# Mutating a minibinder against the phage protein Gp138 N-terminal domain-containing protein

The target was the phage protein Gp138 N-terminal domain-containing protein from Peptoniphilaceae, possibly a single domain of it.

Target sequence: MREQANRHANNFFEDFKKNIAGETNVCKMAKVVKFYPETMKVDVMPLPSEDNSMIINVPVATVRSKDFLIYYPLEADDIVILIFADNDTDNILLGEDSIETERGHDISDCICIGGITLLNDSLEVEEKDALVMQNISNTASITIKKDGDIKIKAKNFKVEAERIDLN

Starting binder sequence: PSEKFRRQSRRWVRIARQRVREMRHDPNPDLDYQDFVLRYLEGELDMVRDLGLEDAELRRLRDQARELLRQVEEIRRRQ

A model of the two together, with the target as the first chain:
Amino acid sequence: MREQANRHANNFFEDFKKNIAGETNVCKMAKVVKFYPETMKVDVMPLPSEDNSMIINVPVATVRSKDFLIYYPLEADDIVILIFADNDTDNILLGEDSIETERGHDISDCICIGGITLLNDSLEVEEKDALVMQNISNTASITIKKDGDIKIKAKNFKVEAERIDLN
Amino acid sequence: PSEKFRRQSRRWVRIARQRVREMRHDPNPDLDYQDFVLRYLEGELDMVRDLGLEDAELRRLRDQARELLRQVEEIRRRQ
């Protein structure tokens, strides 16, 4: 009797855990549909698209602080990651230190992190053992090497400065 | 329909309304894309209606999505 009652309780608990896990958004891969650079927002289709609905106006996480930004656009068909917050993000995204609702791991509280190099994509990095910023076609790059050299490769190179000091 | 679906639908209508307002002042709005987004939302809400699960809130949201679609067409005709 006690062993059978424990088995019934365990089955109910395991079924309950499965239902919660299935409704708890943590992370999804998605495809970019439209990017809005003026607001750093993106419309995305979580993958596989047949099992998901489009999510619009998703904030894009970038390397940013108060006074600095590394910006690059996302483009249609880019593959990105969606991270779903533990709690309601509405007020926090307005700059407020509060949570308005009880929702958690909700589909509407996601942040976009992108983009992912696909497994079949080949990547030609200017210098594999260096810090590199480049376009994918590798026709323009800025490379900082371990030995202290900086290399700039470009079709055209324009400098706007009040002063340039060269040795 | 789940509360998550209701929240997402309310969020969509709110964002779409703001986008339509912005398009009225945009010299080159992407009308075809916003039409697609609104039809996507309408299609989701029509499915709920067709399954007999629509309530007063979801019907109001569907009517608002349709009104926003009419506004997109009005903007298109003025171009």
């Amino acid at each position: 009797m006690r062993e059978q009652a424990n088995r019934h309780a365990n089955n109910f608990f395991e079924d309950f855990k499965k239902n919660i896990a299935g409704e708890t958004n943590v992370c999804k891969m998605a495809k970019v549909v439209k990017f809005y650079p003026e607001t750093m927002k993106v419309d995305v289709m979580p993958l596989p698209s047949e099992d998901n609905s489009m999510i619009i106006n998703v904030p894009v996480a970038t390397v940013r602080s108060k006074d600095f930004l590394i910006y690059y656009p996302l483009e249609a068909d880019d593959i990105v990651i969606l991270i779903f917050a533990d709690n309601d993000t509405d007020n926090i995204l307005l700059g407020e230190d509060s949570i308005e609702t009880e929702r958690g791991h909700d589909i509407s509280d996601c942040i976009c992190i992108g983009g992912i190099t696909l497994l079949n994509d080949s990547l030609e990095v200017e210098e594999k053992d260096a810090l590199v910023m480049q376009n994918i076609s590798n026709t323009a790059s800025i490379t900082i090497k371990k030995d202290g050299d900086i290399k700039i490769k470009a079709k055209n190179f324009k400098v706007e400065a009040e002063r340039i000091d060269l040795n | 329909p789940s509360e998550k679906f209701r929240r997402q639908s309310r969020r969509w209508v709110r964002i779409a309304r703001q986008r339509v307002r912005e398009m009225r002042h945009d010299p080159n709005p992407d009308l075809d894309y916003q039409d697609f987004v609104l039809r996507y939302l309408e299609g989701e809400l029509d499915m709920v209606r067709d399954l007999g699960l629509e309530d007063a809130e979801l019907r109001r949201l569907r009517d608002q999505a349709r009104e926003l679609l009419r506004q997109v067409e009005e903007i298109r005709r003025r171009q």

All structures and effects on binding described here were computed, and none was measured in an experiment.

## Trial 1: R7Y/Y33D/Q34F

The variant R7Y/Y33D/Q34F was predicted to be strongly destabilizing for binding. In the starting design, R7 on the binder's first helix formed a salt bridge with target D106 and lay against target R103, despite their like charges. On the second helix, Y33 rested on target V33 and K34 and hydrogen-bonded to target D43, while Q34 hydrogen-bonded to target Y36.

The variant could not be placed reliably on the target. Removing these polar partners and bringing an aspartate near the acidic D43 could both have hurt, but their effects were not separated. The starting design remained the incumbent, the best design so far.

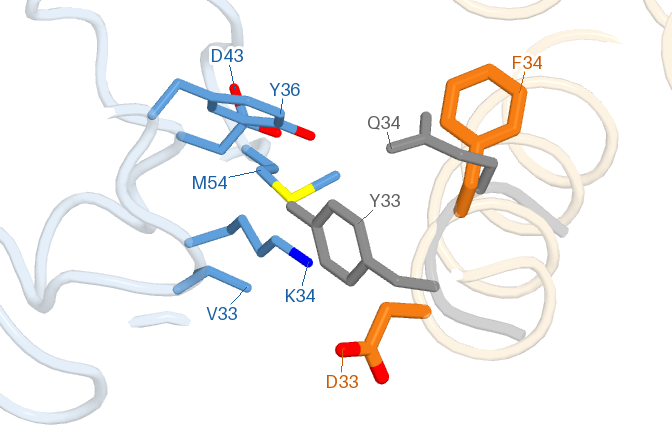
Y33D and Q34F overlaid on the earlier pose near target V33, K34, Y36, D43 and M54, with old side chains gray, new ones orange and target residues blue. Only one of the repeated predictions is pictured each time, with dashes for its possible hydrogen bonds; the text goes by what most predictions agree on, which may be fewer bonds.

## Trial 2: W12F

For binding to the target, W12F was predicted to be beneficial. The tryptophan, on the first helix, had touched target M54 and I56. Phenylalanine kept only I56, and binder V37 also lost its packing against that residue. A smaller ring may have fitted this hydrophobic loop more comfortably, though the contacts alone did not explain the gain. W12F was carried forward.

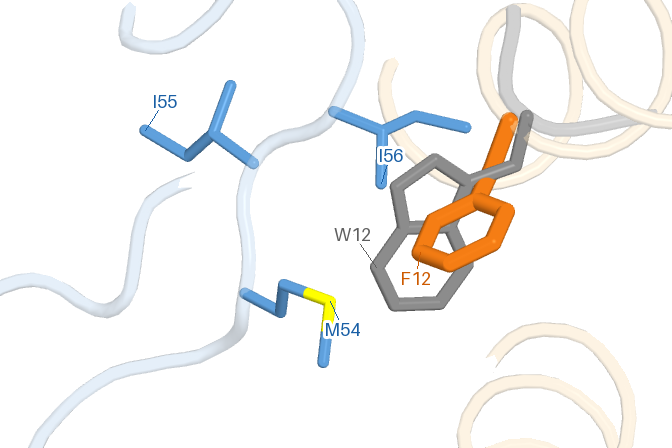
W12F beside target M54, I55 and I56.

## Trial 3: R11L/I15Q/Y33D

R11L/I15Q/Y33D was a large predicted loss for binding. On the binder's first helix, R11 had hydrogen-bonded to the backbone of target I56 and N57 and touched S108, while I15 lay against I56 and N57.

No dependable pose emerged for the variant. A leucine side chain cannot donate hydrogen bonds, glutamine makes a hydrophobic contact more polar, and aspartate again replaced the ring at binder position 33. Any of these might have contributed, and none was kept.

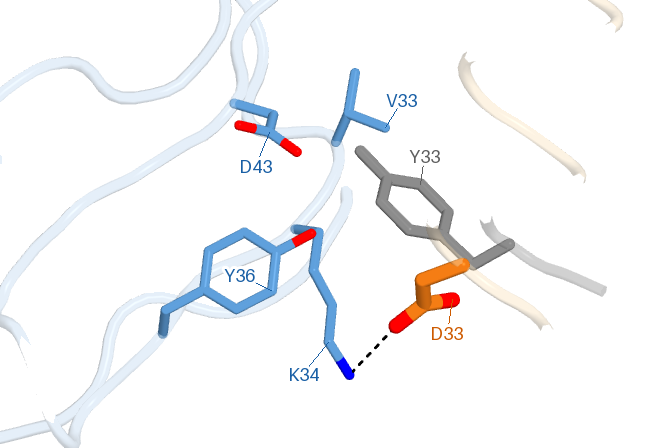
Y33D with target V33, K34, Y36 and D43.

## Trial 4: Q8Y/V37I

When Q8Y/V37I was assessed, it outperformed the incumbent in predicted binding. Q8, on the first helix, had contacted only target I107. Tyrosine reached target I20 and S53 as well, and hydrogen-bonded to the backbone of M54. On the second helix, V37 had grazed target D43 and I56, whereas isoleucine grazed M54.

The binder also shifted on the target. Its F5 met target F13 and I20, its E44 formed a salt bridge with target K17, and its Q34 lost the hydrogen bond to target Y36. The tyrosine offered a plausible explanation, but it could not be credited apart from V37I and the shift. Both mutations were carried forward.

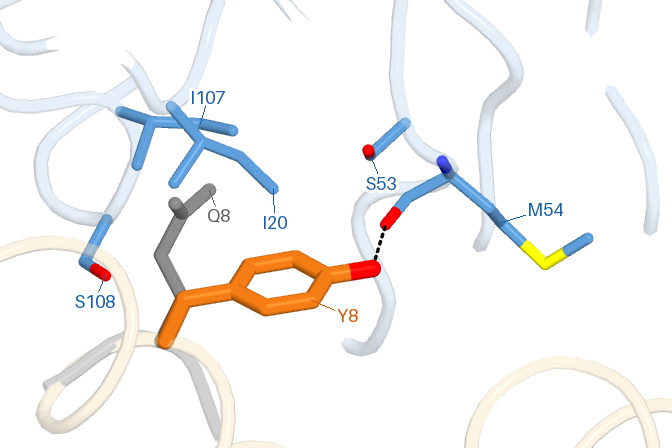
Q8Y among target I20, S53, M54, I107 and S108, with the old binder overlaid on the new pose.

## Trial 5: R10F/R11K

In the computational screen, R10F/R11K was predicted to leave binding about unchanged. Binder position 10, on the first helix, made no lasting contact with either side chain. Lysine at 11 gave up the arginine's hydrogen bonds to the backbone of target I56 and N57. It instead formed a salt bridge with target D90, touched S108 and hydrogen-bonded to its backbone, and approached the positively charged R103. The new polar contacts apparently offset the lost ones, and the incumbent stayed.

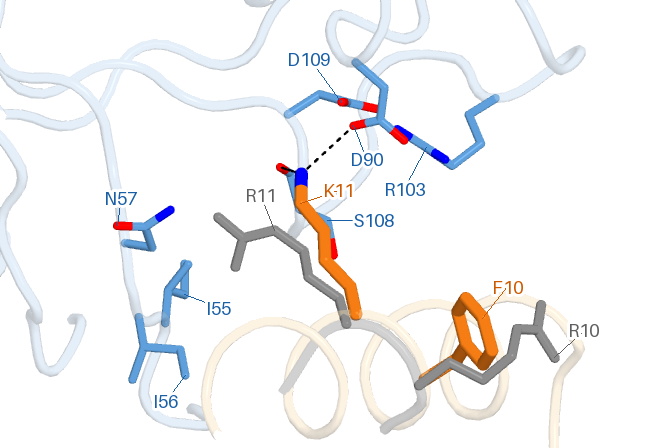
R11K and R10F with target I56, N57, D90, R103 and S108.

## Trial 6: Q18E/L41K

The prediction classed Q18E/L41K as strongly destabilizing for binding. Neither Q18 on the binder's first helix nor L41 on its second had consistently touched the target, yet the variant's placement became uncertain. Lost contacts therefore did not explain the result. The new charges may have disturbed the helices or their approach to the target. Both mutations were discarded.

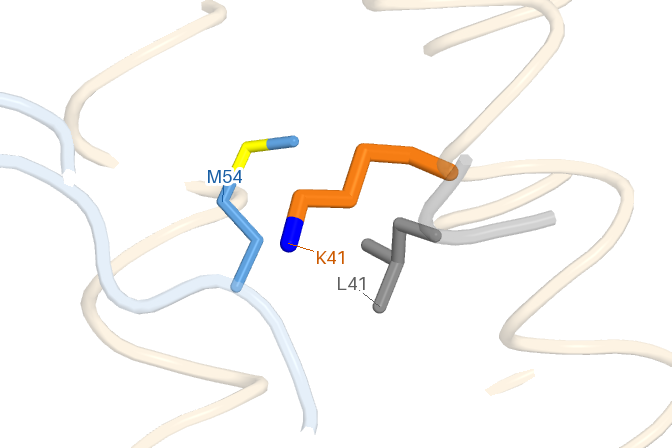
L41K overlaid on the earlier pose near target M54.

## Trial 7: K4G/A16V/M23A

For predicted binding, K4G/A16V/M23A was beneficial. All three positions lay on the binder's first helix. K4 had brushed target I20, G22, E23 and D106, and glycine retained only a faint contact with D106. Valine at 16 just reached target I56, which alanine had not, while position 23 had no persistent contact before or after.

Binder Q34 also regained its hydrogen bond to target Y36. Small adjustments at the rim may have let the helices settle better, but no single mutation could be credited. All three joined the incumbent.

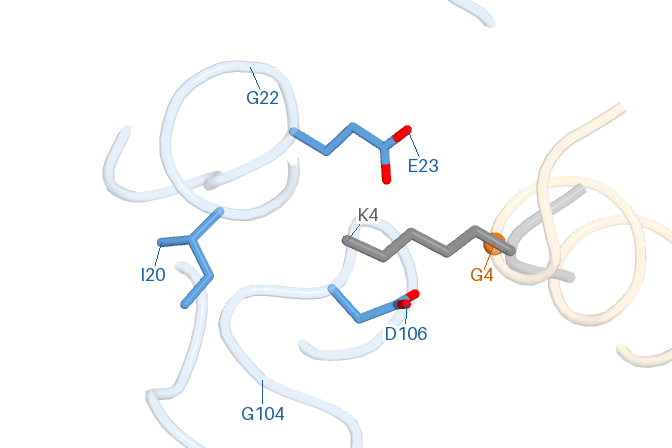
K4G near target I20, G22, E23 and D106.

## Trial 8: R11G/V16I

R11G/V16I was a loss for binding in the prediction. Isoleucine at binder position 16 sat more fully against target I56 than valine had. Glycine at 11, however, lost the hydrogen bonds to the backbone of target I56 and N57 and, unlike the earlier lysine, supplied nothing in their place. That loss, perhaps compounded by glycine's tendency to loosen a helix, probably outweighed the added packing. The incumbent was retained.

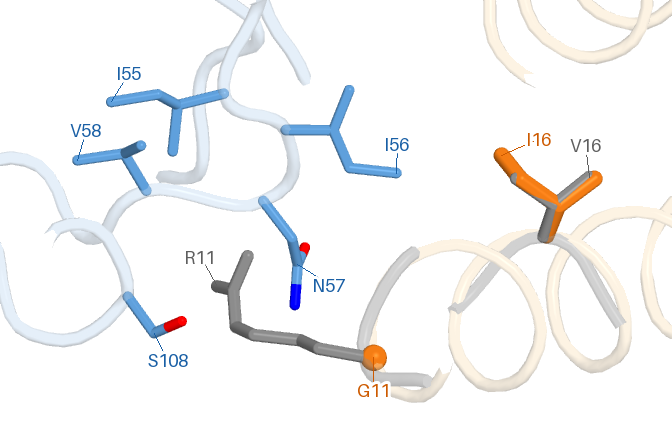
R11G and V16I beside target I55, I56, N57, V58 and S108.

## Trial 9: S2A/F12D/Y33F

On assessment, S2A/F12D/Y33F fell far below the incumbent in predicted binding. S2, in the binder's opening loop, had made no stable contact. F12D put a charge where a ring had covered target I56, and Y33F removed the hydroxyl that bonded to target D43. Either could account for the lack of a credible pose, and the variant was dropped.

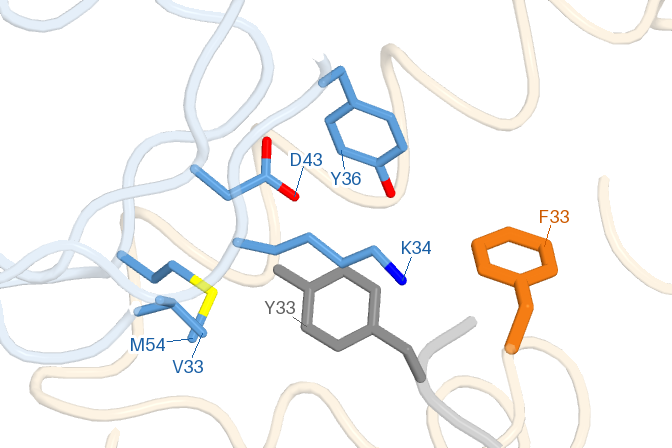
Y33F overlaid on the earlier pose near target V33, K34, Y36, D43 and M54.

## Trial 10: R7K/R11L/Y33Q

The screen predicted that R7K/R11L/Y33Q would greatly weaken binding. Lysine at binder position 7 lost the salt bridge to target D106 and the packing against R103, while remaining near that residue's positive charge. Leucine at 11 lost the backbone hydrogen bonds and only skimmed target S108. Glutamine at 33 still contacted target K34 and hydrogen-bonded to D43, but no longer reached V33.

Binder I37 gained packing against target M54 and I56, which apparently could not make up for the combined losses. The incumbent stood.

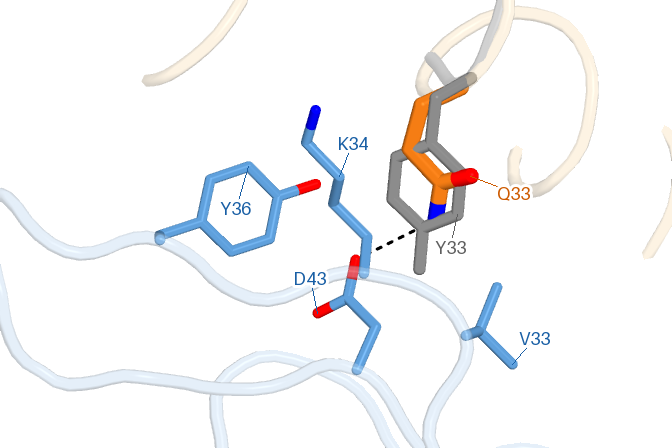
Y33Q with target V33, K34, Y36 and D43, the old binder overlaid on the new pose.

## Trial 11: F12V/F36N/E44M

The computed verdict on F12V/F36N/E44M was strong destabilization of binding. Valine at binder position 12 still touched target I56, but on the second helix, asparagine at 36 lost the ring's contact with target M54. Methionine at 44 exchanged a hydrogen bond to target S53 for packing against the target's F12 and F16.

Binder F5 gained contact with target F16, and binder I37 with M54. However, binder Y40 lost its packing against target M45 and M54 and its hydrogen bond to the M54 backbone. The aromatic grip around M54 seemed to matter more than the new hydrophobic contacts, and the variant was set aside.

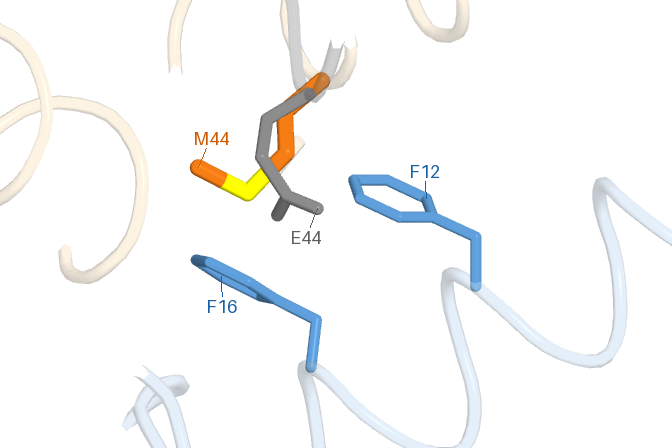
E44M near target F12 and F16, with the old binder overlaid on the new pose.

## Trial 12: G4P/Y8F/F12L

For binding to the target, G4P/Y8F/F12L was predicted to be highly detrimental. In the incumbent, G4 grazed target D106, Y8 lay against target S53 and M54 and bonded to the M54 backbone, and F12 covered target I56.

The variant yielded no trustworthy pose. Losing the tyrosine hydroxyl, losing the ring at 12 and constraining the helix with proline were all possible causes. None of the mutations was adopted.

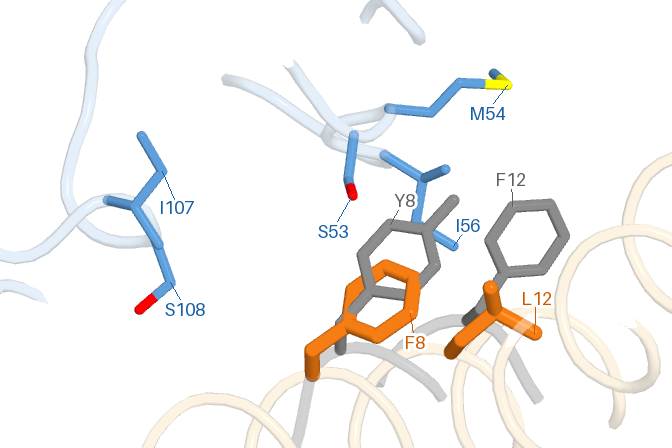
Y8F and F12L with target S53, M54, I56, I107 and S108.

## Trial 13: Y8D

Y8D was a predicted loss for binding. Aspartate touched only target I107, as the original glutamine had, and gave up the contacts with target S53 and M54, including the backbone hydrogen bond. This single mutation supported a role for the tyrosine, whose length and donor hydroxyl probably suited the loop better than a short carboxylate. Binder Y8 was kept.

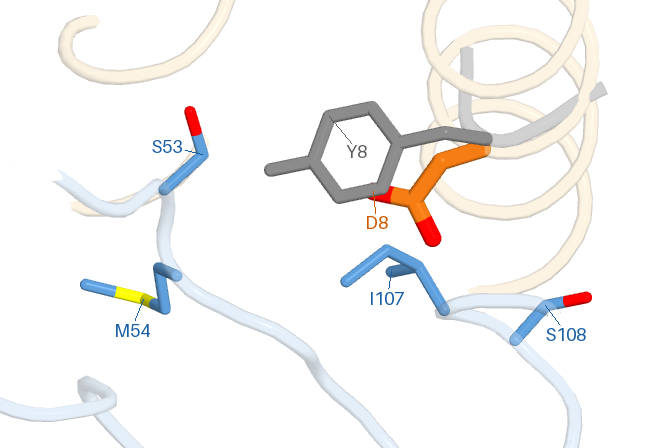
Y8D among target S53, M54, I107 and S108.

## Trial 14: Y33I

Assessed alone, Y33I underperformed the incumbent in predicted binding. Isoleucine kept contact with target K34 but lost V33 and D43, including the hydrogen bond. Elsewhere, binder R19 gained a hydrogen bond to target N57, binder F36 met target V33, and binder I37 met target I56. These additions did not compensate, suggesting that hydrophobicity alone was insufficient at this strand site. The incumbent was unchanged.

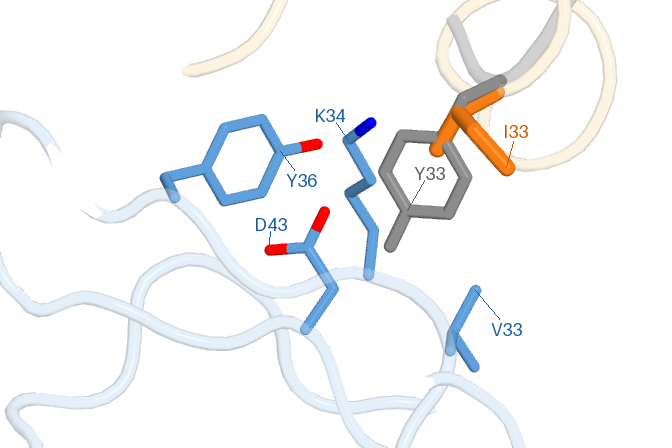
Y33I beside target V33, K34, Y36 and D43, with the old binder overlaid on the new pose.

## Trial 15: Y33W

In the screen, Y33W was predicted to weaken binding. Tryptophan preserved the packing against target V33 and K34 and a hydrogen bond to D43, and it added contact with target M54 and a hydrogen bond to target Y36. Binder D30 also gained packing against target K34, and binder I37 against I56, but binder F36 lost M54.

The larger ring may have crowded F36 away, although the contacts did not clearly explain the decline. Tyrosine was retained.

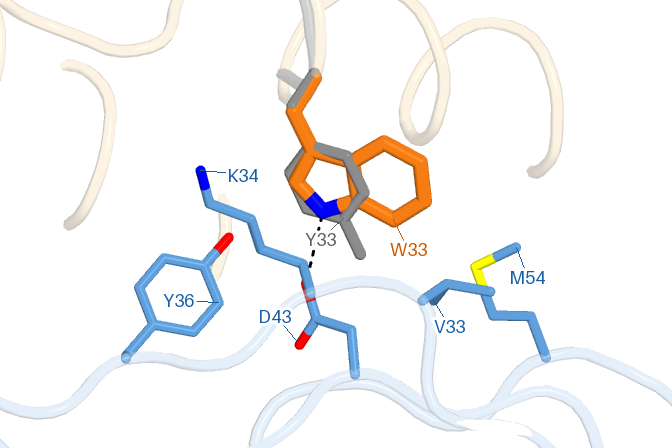
Y33W with target V33, K34, Y36, D43 and M54, the old binder overlaid on the new pose.

## The final design

The best design came from trial 7 and carried K4G/Q8Y/W12F/A16V/M23A/V37I. It was predicted to bind far better than the starting design, and its interface was modeled with confidence.

Final binder sequence: PSEGFRRYSRRFVRIVRQRVREARHDPNPDLDYQDFILRYLEGELDMVRDLGLEDAELRRLRDQARELLRQVEEIRRRQ

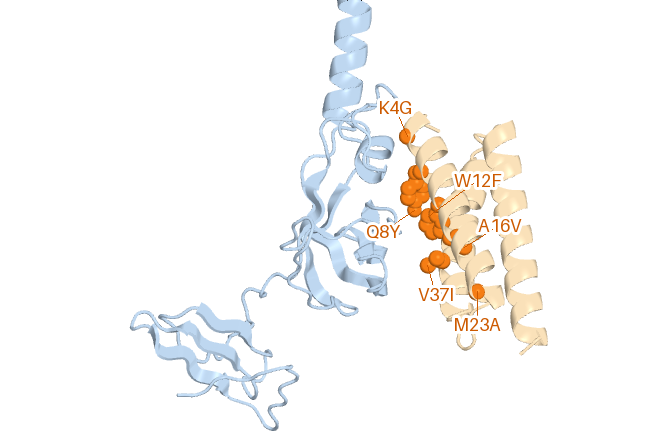
The whole final complex, with the target pale blue, the binder pale orange and side chains that differ from the start as orange spheres.

## What this target wants from a binder

The predictions favored aromatic and hydrophobic side chains around the target loop from S53 to N57. Binder Y8 and Y40 each combined packing with a hydrogen bond to the M54 backbone, F36 covered M54, and F12 and I15 covered I56. Phenylalanine was preferred to tryptophan at 12, and tyrosine to aspartate at 8.

On the target's strands, the favored residue at binder position 33 was tyrosine, which lay across V33 and K34 and bonded to D43. Both isoleucine and tryptophan fared worse. Around it, binder R19 paired with target D43 and Y36, D30 with K34, and Q34 with Y36, although these pairings were not tested individually.

Polar contacts completed the modeled interface, with binder R7 meeting target D106 and binder E44 meeting target S53. Position 11 appeared to need a long, positively charged hydrogen-bond donor, either arginine or lysine.

The predictions argued against trading the aromatic anchors for small or charged residues, or stripping polar partners to gain hydrophobic contact, though much of that evidence came from combined mutations. They also advised caution with new charges at binder positions 18 and 41, despite the absence of direct contacts there.